Mutating a minibinder against a GNAT family N-acetyltransferase

The target is a GNAT family N-acetyltransferase from Alphaproteobacteria.

Target sequence: MPLEMLPPGMVAALVTYLEMTERPSPPSRPAMSPLKLARWSKAEPERYRALFRRVGEPWLWFSRLVMDDDALTAIIHHPDVHVHAVTNRSGAELGLLELDFREHGECELAYFGLVPEMTGRGHGKWLMQRALSLAWTDNIRRVHVHTCTLDHPAALDFYRAHGFAPYARAVESFADPRVAGILPETAAPGLPLIGQVRASSR

Starting binder sequence: MTREELIARVKERAEEIAESLGRPLENDADEDELFGFYSPVYYLPPGEPGEEPVHLALFVNFDTEEIEVERL

Computed backbone of the complex, before any changes:
């Protein structure tokens, strides 16, 4: 099979879709953390963007950053889209949990992540337990998530360990947001930047 | 044991631990209840300059009324 070359400035990723169709059994012991969830029902767009960048830049997250304020607030202020910041005691914003209930009977973990300095210390398990408790309201029959090869390398195994089963796969390709200046060239340090940086800043 | 009595017992246990560590205990816990467990997290500020704060998770098994402690 021959390889297919991507045009300069493009990236591609393999996406795995996962789902849970039954509420998981409660753990014998809840995971504990000094972190808290703060519900953001009416967050200012730039506050949301700042958190989205802090959590998502290592993984090349950009989709919320290309929206203008009207498009963004139509989502993050929607009553069926539940945005939570993960905060510490001093109010520092250290993670993002976004649950999307807009499809009847379903909840998507649209964004789930912690800033890099908070990973590897059990906080992910704590966050997942809270996410699943919040997602499984009485009328929900399915909770789903997708992750790709640009995300944290442990993400797929993490979702499977918490009861998500893979059910579909896709390839996505897109213009590298670092080339377009949407993200800094230092974003996603594990993915070499190939192609020319846009010259708009010169 | 009533819920109020159990909450008071959990706080008493946190105060005992803070005293044994020589630390103040902040009065308000960040309360959490998940999967039928009452599981507050207490903050113990540094007792001396340069010390790290302590986060103390307590939770109770309502069936046995046992209080478990985890230093975070």
């Amino acid at each position: 099979m021959p390889l297919e070359m991507l045009p300069p400035g493009m990236v591609a990723a393999l996406v795995t879709y996962l789902e849970m169709t039954e509420r998981p059994s409660p753990p014998s012991r809840p995971a504990m953390s000094p972190l808290k969830l703060a519900r953001w029902s009416k967050a200012e767009p730039e506050r949301y963007r700042a958190l989205f960048r802090r959590v998502g830049e290592p993984w090349l997250w950009f989709s919320r950053l290309v929206m203008d304020d009207d498009a963004l607030t139509a989502i993050i202020h929607h009553p069926d889209v539940h945005v939570h910041a993960v905060t510490n005691r001093s109010g520092a914003e250290l993670g993002l949990l976004e649950l999307d209930f807009r499809e009847h009977g379903e909840c998507e973990l649209a964004y789930f992540g912690l800033v890099p300095e908070m990973t590897g210390r059990g906080h992910g398990k704590w966050l997942m337990q809270r996410a699943l408790s919040l997602a499984w309201t009485d009328n929900i029959r399915r909770v789903h998530v997708h992750t790709c090869t640009l995300d944290h390398p442990a993400a797929l195994d993490f979702y499977r360990a918490h009861g998500f089963a893979p059910y579909a796969r896709a390839v996505e390709s897109f213009a590298d947001p670092r080339v377009a200046g949407i993200l800094p060239e230092t974003a996603a340090p594990g993915l070499p930047l190939i192609g020319q940086v846009r010259a708009s800043s010169r | 044991m009533t819920r109020e009595e159990l909450i008071a017992r959990v706080k008493e246990r946190a105060e005992e631990i803070a005293e044994s560590l020589g630390r103040p205990l902040e009065n308000d816990a960040d309360e959490d209840e998940l999967f039928g467990f009452y599981s507050p997290v207490y903050y113990l500020p540094p007792g001396e300059p340069g010390e790290e704060p302590v986060h103390l998770a307590l939770f109770v098994n309502f069936d046995t009324e046992e209080i478990e402690v985890e230093r975070l």

Every structure and binding effect described here is computed, and none has been measured.

Problem: Binder Tyr43, on the second strand, rests against target Arg89. What does Tyr43Ala do?

Solution: The predicted effect is negative. Alanine still touches Arg89, and binder Leu34 picks up target Gln129, but a methyl group probably covers much less of the arginine than an aromatic ring does.

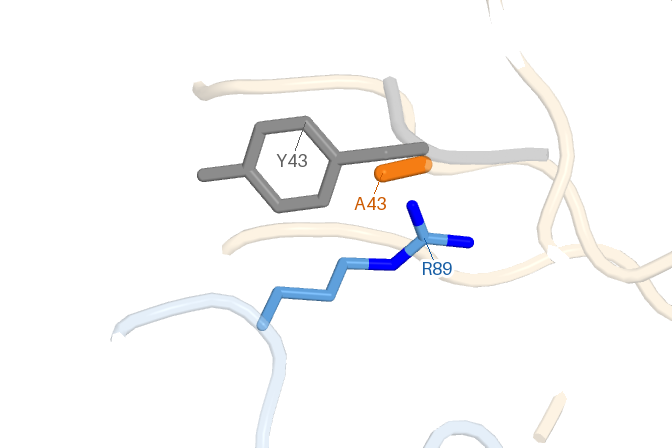
Tyr43Ala beside target Arg89, with the old side chain in gray, the new one in orange and the target in blue. These views use one predicted model apiece and draw its polar contacts as dashes; the text counts only contacts that most of the models share.

Problem: Binder Glu26, on the first strand, forms a salt bridge with target Arg89. How does Glu26Asp fare?

Solution: It is predicted to be neutral and is not kept. Aspartate makes the same bridge, so the shorter reach appears sufficient.

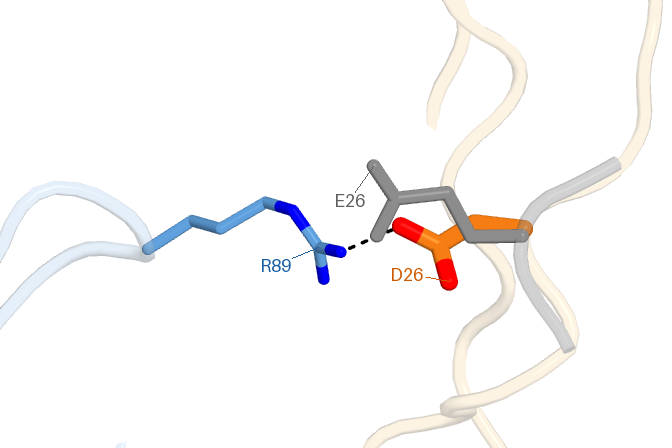
Glu26Asp with target Arg89.

Problem: What if Glu26Trp replaces that acidic partner of target Arg89 with a large ring?

Solution: The score is essentially level, so the starting design remains the current lead. Tryptophan lies against Arg89, binder Asp28 bridges to that arginine, and binder Val41 meets target Pro34, while binder Asp30 loses its bridge to target Lys36. These exchanges may cancel out.

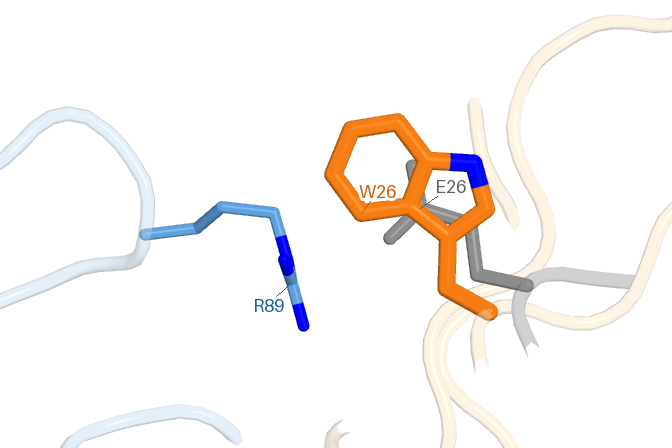
Glu26Trp with target Arg89.

Problem: Binder Phe35 sits in a loop, touching target Pro26, Pro27 and Gln129. What follows from Phe35Thr?

Solution: The mutation is predicted to be neutral and is set aside. The binder shifts, and threonine touches target Ser133 instead. Binder Asp28 gains bridges to target Lys36 and Arg89, while binder Asp30, Leu34 and Phe37 each lose a contact. The new pose seems to compensate for the missing ring.

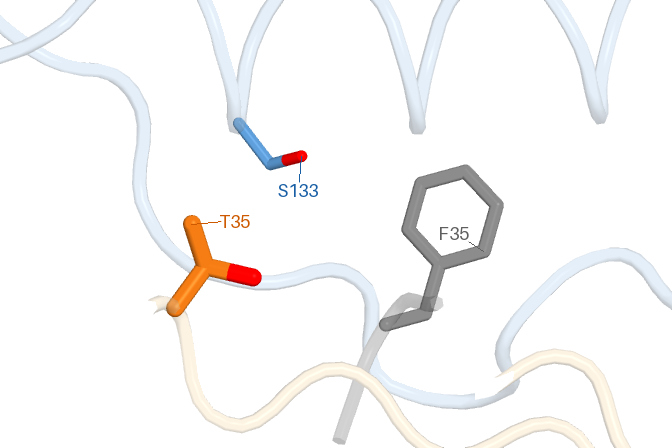
Phe35Thr with target Ser133, the old binder laid onto the new pose.

Problem: Binder Asp30, on the first strand, leans on target Lys36 and forms salt bridges with it and target Arg89. What is the effect of Asp30His?

Solution: The predicted effect is positive, and this design becomes the current lead. Histidine keeps the packing against Lys36 but makes neither bridge. The contacts do not explain the gain, though they suggest those bridges are dispensable.

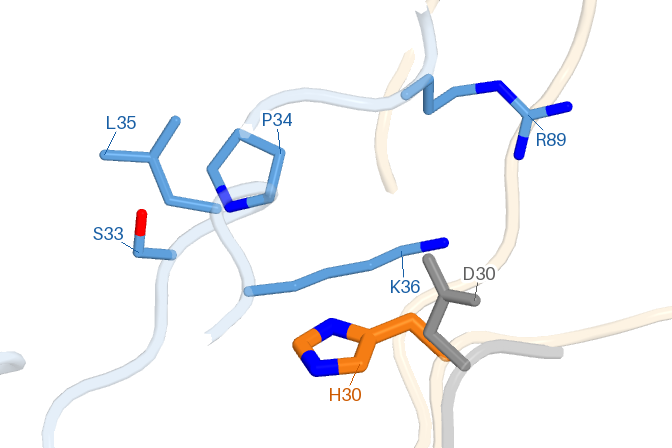
Asp30His with target Ser33, Pro34, Leu35, Lys36 and Arg89.

Problem: Binder Ser39, on the second strand, contacts target Met32. How does Ser39Pro compare with the current lead?

Solution: It is inferior by the score. Proline still contacts Met32, so the cause may lie in the backbone: the mutation puts two prolines in a row, at binder positions 39 and 40, which could constrain the strand awkwardly.

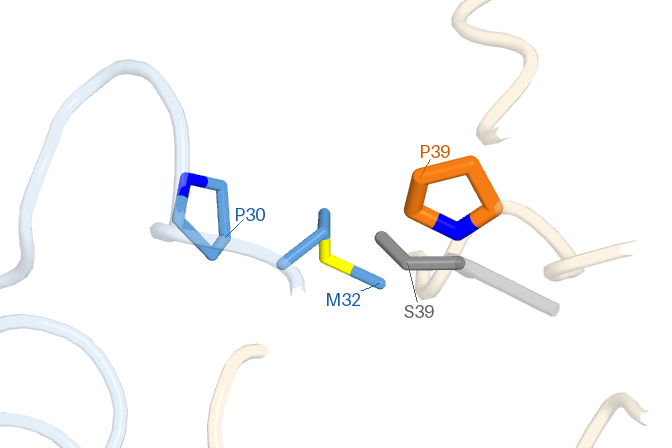
Ser39Pro with target Pro30 and Met32.

Problem: What happens when Tyr43Thr swaps the binder's ring against target Arg89 for a small polar side chain?

Solution: The change is predicted to be deleterious. Threonine touches Arg89, and binder Asp28 gains a backbone hydrogen bond with that arginine. Keeping a hydroxyl group apparently does not make up for losing the ring.

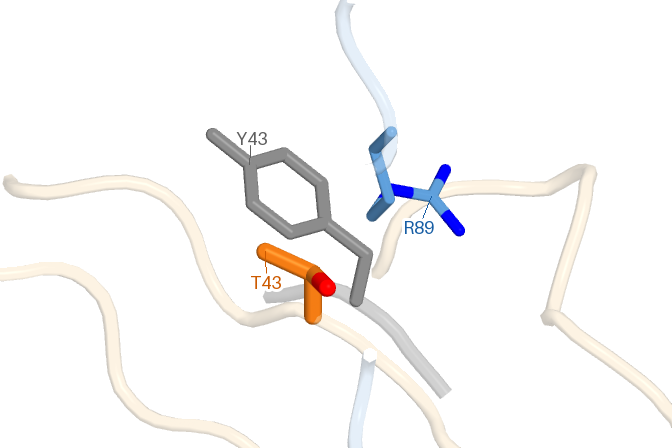
Tyr43Thr with target Arg89.

Problem: Binder loop residue Leu34 lies against target Arg130. Does Leu34Val matter?

Solution: The prediction hardly moves, and leucine stays. Valine touches target Pro30, Gln129 and Arg130. Binder Phe35 adds target Leu132 and Ser133, while binder Phe37 leaves target Ser28. The loop seems to accommodate either hydrophobic residue, with no advantage from the extra contacts.

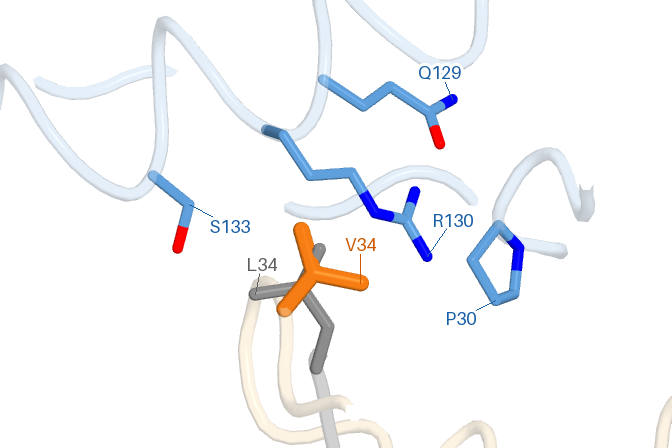
Leu34Val with target Pro30, Gln129, Arg130 and Ser133.

Problem: Binder Glu68, on the fourth strand, pairs with the positive charge of target Arg29. What comes of Glu68Met?

Solution: It is predicted to be neutral and is not adopted. Methionine only grazes Arg29, binder Glu70 also loses its bridge to that arginine, and the contacts of binder Phe35 and Phe37 change a little. These salt bridges may contribute little, as is common where water competes for charged groups.

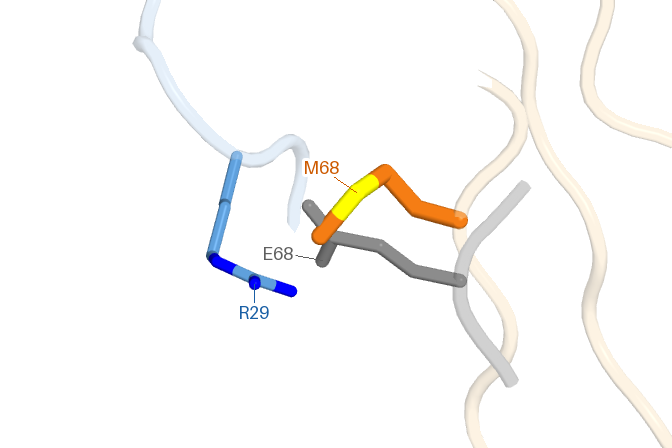
Glu68Met with target Arg29.

Problem: Tyr43Gly removes the binder side chain lying on target Arg89 altogether. With what result?

Solution: The variant is inferior by the score. Glycine scarcely reaches Arg89, although binder Val41 gains a backbone hydrogen bond with it. Lost packing is the likely cost, perhaps along with a floppier strand.

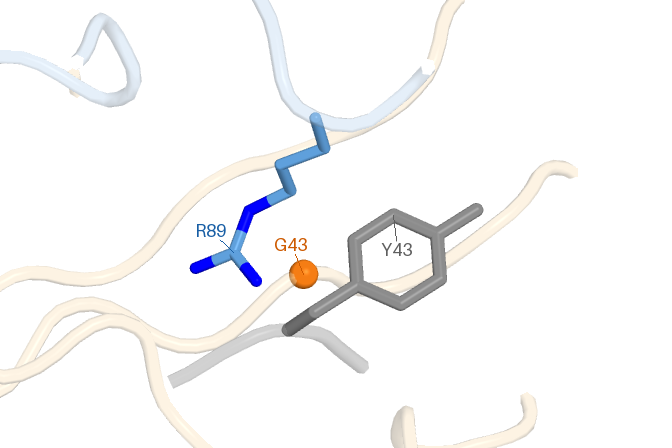
Tyr43Gly with target Arg89.

Problem: Binder His55, on the third strand, sits against target Pro34. How does His55Gln perform?

Solution: Its predicted effect is negative. Glutamine retains the contact and can mimic some of histidine's hydrogen bonding, but it lacks a flat ring, which may fit the proline better.

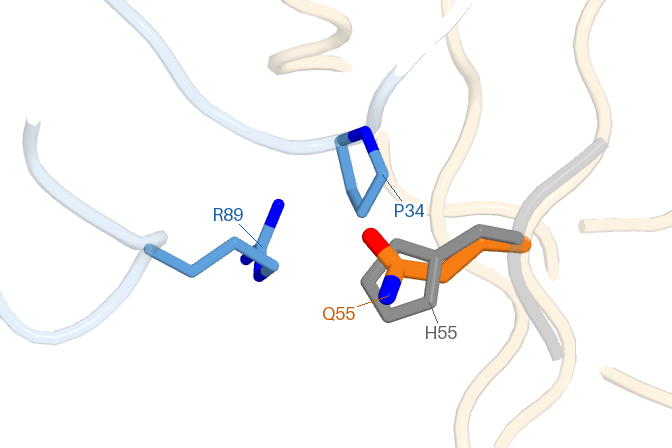
His55Gln with target Pro34 and Arg89.

Problem: And if His55Leu gives target Pro34 a hydrophobic neighbor in place of the binder's histidine?

Solution: This is also predicted to be deleterious. Leucine touches Pro34, so a nonpolar contact alone does not seem to be enough.

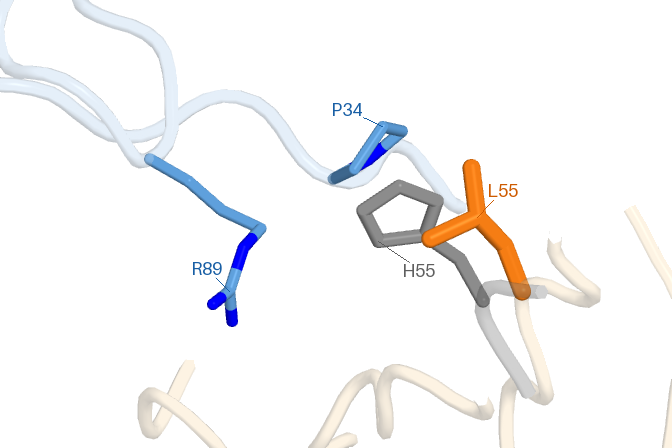
His55Leu with target Pro34 and Arg89.

Problem: Tyr43Ile exchanges the binder's aromatic contact with target Arg89 for a branched hydrocarbon. What is the outcome?

Solution: The predicted effect is strongly negative. Isoleucine still contacts Arg89, and the contacts do not explain why it costs more than smaller residues. All the replacements so far lack an aromatic face, which suggests that the arginine favors one.

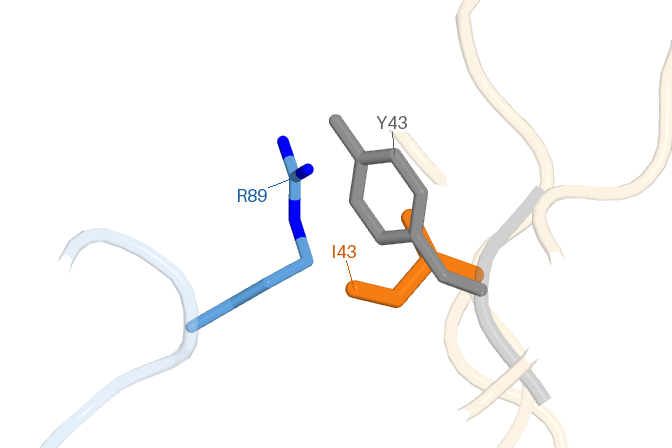
Tyr43Ile with target Arg89.

Problem: His55Val replaces the binder's ring beside target Pro34 with a residue that suits strands. How does it compare?

Solution: By the score, it is inferior to the current lead. Valine keeps the Pro34 contact, just as glutamine and leucine do. Their shared shortcoming is plausibly the absence of histidine's ring.

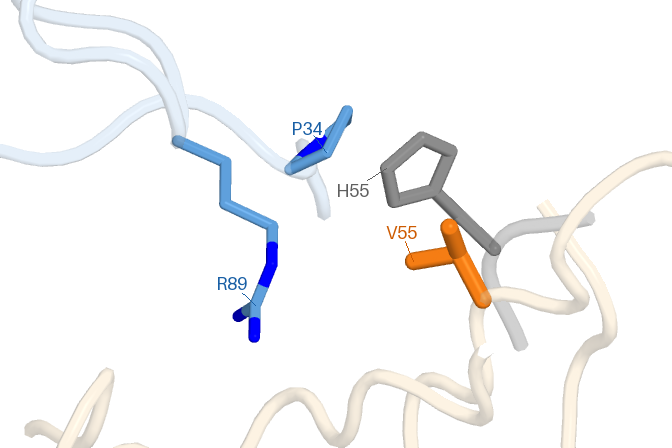
His55Val with target Pro34 and Arg89.

Problem: Binder Pro40, on the second strand, has no consistent contact with the target. What does Pro40Ala do?

Solution: It is predicted to be highly beneficial, and the current lead now carries Asp30His/Pro40Ala. Alanine makes no lasting target contact either, so the interface contacts offer no explanation. Proline restricts the backbone and lacks an amide hydrogen for strand pairing, so replacing it may help the binder's sheet form properly.

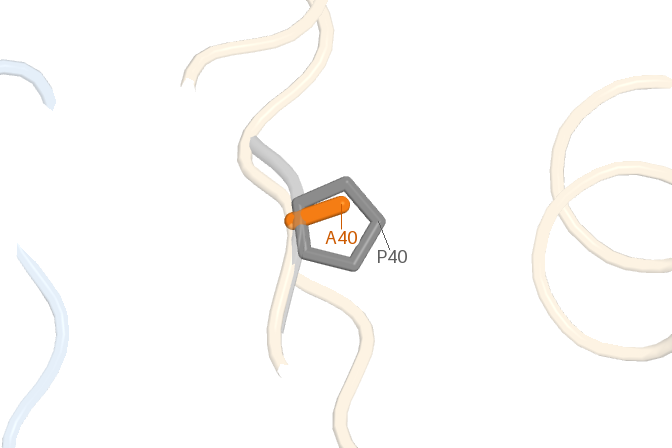
Pro40Ala, with no target residue close enough to be drawn.

Problem: Binder Ser39 still contacts target Met32, but now has alanine as its neighbor. How does Ser39Pro fare in this setting?

Solution: This time it is superior by the score and joins the current lead. Proline touches Met32 as before. Binder Asp28 and Ala29 take over target Lys36 from binder His30, and the bridge to target Arg130 passes from binder Asp32 to Glu31. Only Pro40Ala separates this trial from the earlier Ser39Pro, suggesting that a proline at 39 shapes the strand usefully as long as another does not follow it.

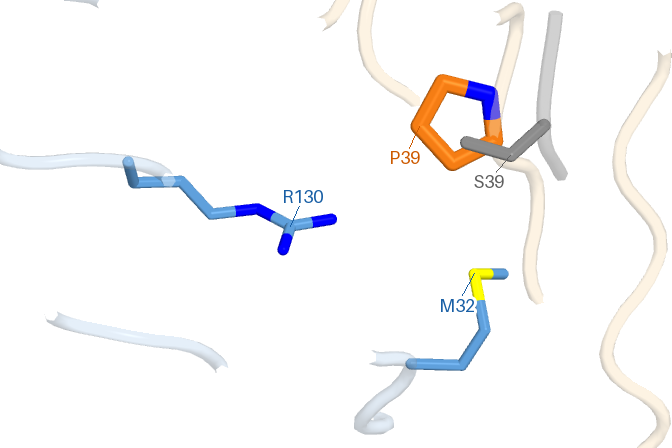
Ser39Pro with target Met32 and Arg130.

Problem: In the current lead, binder Phe35 touches target Pro26, Pro27, Gln129, Leu132 and Ser133. What is the effect of Phe35Arg?

Solution: The mutation is predicted to be deleterious and is dropped. Arginine touches target Arg23 and Pro26 and hydrogen-bonds to the backbone of target Pro24, but abandons the other contacts and brings its positive charge close to that of Arg23. Since threonine is tolerated in the starting design, repulsion may matter more than the loss of the ring itself.

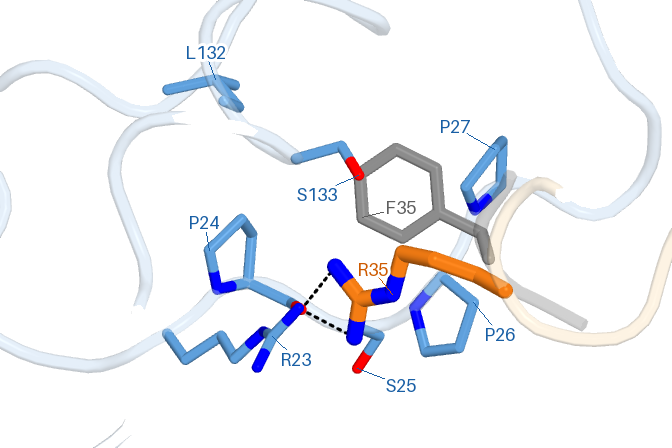
Phe35Arg with target Arg23, Pro24, Ser25, Pro26, Pro27, Leu132 and Ser133.

The best design overall carries Asp30His/Ser39Pro/Pro40Ala. It is far superior to the start by the score, and its interface is predicted with confidence.

Final binder sequence: MTREELIARVKERAEEIAESLGRPLENDAHEDELFGFYPAVYYLPPGEPGEEPVHLALFVNFDTEEIEVERL

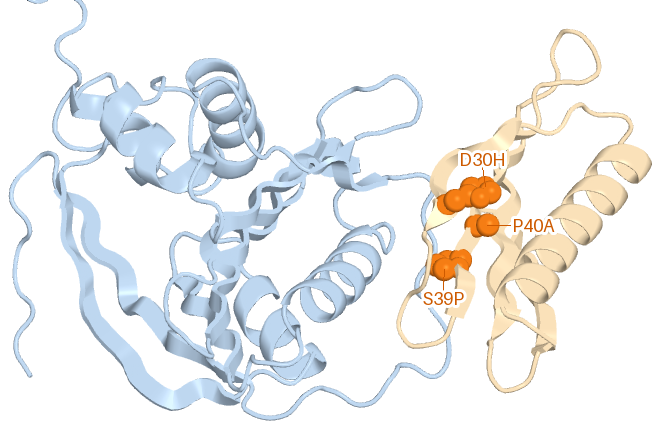
The whole final complex, with the target in pale blue, the binder in pale orange and the side chains that differ from the start as orange spheres.

Against this target, the predictions favor rings at two binder positions: Tyr43 against target Arg89 and His55 against target Pro34. Every replacement tried there is predicted to be deleterious, even when the contact survives. Nonpolar binder residues also surround target Met32, namely Pro39, Ala57, Phe59 and Leu72, though only position 39 is tested. In the binder's loop, leucine or valine serves at 34, and Phe35 covers a patch running from target Pro26 to Ser133, where arginine is best avoided.

Acidic binder residues meet target Arg29, Lys36, Arg89 and Arg130, but the salt bridges tested appear optional: positions 26 and 68 tolerate uncharged residues, and position 30 does better with histidine. The largest predicted gain comes from a residue with no steady target contact. The predictions favor alanine at binder position 40 and, with that in place, proline at 39, while disfavoring prolines at both.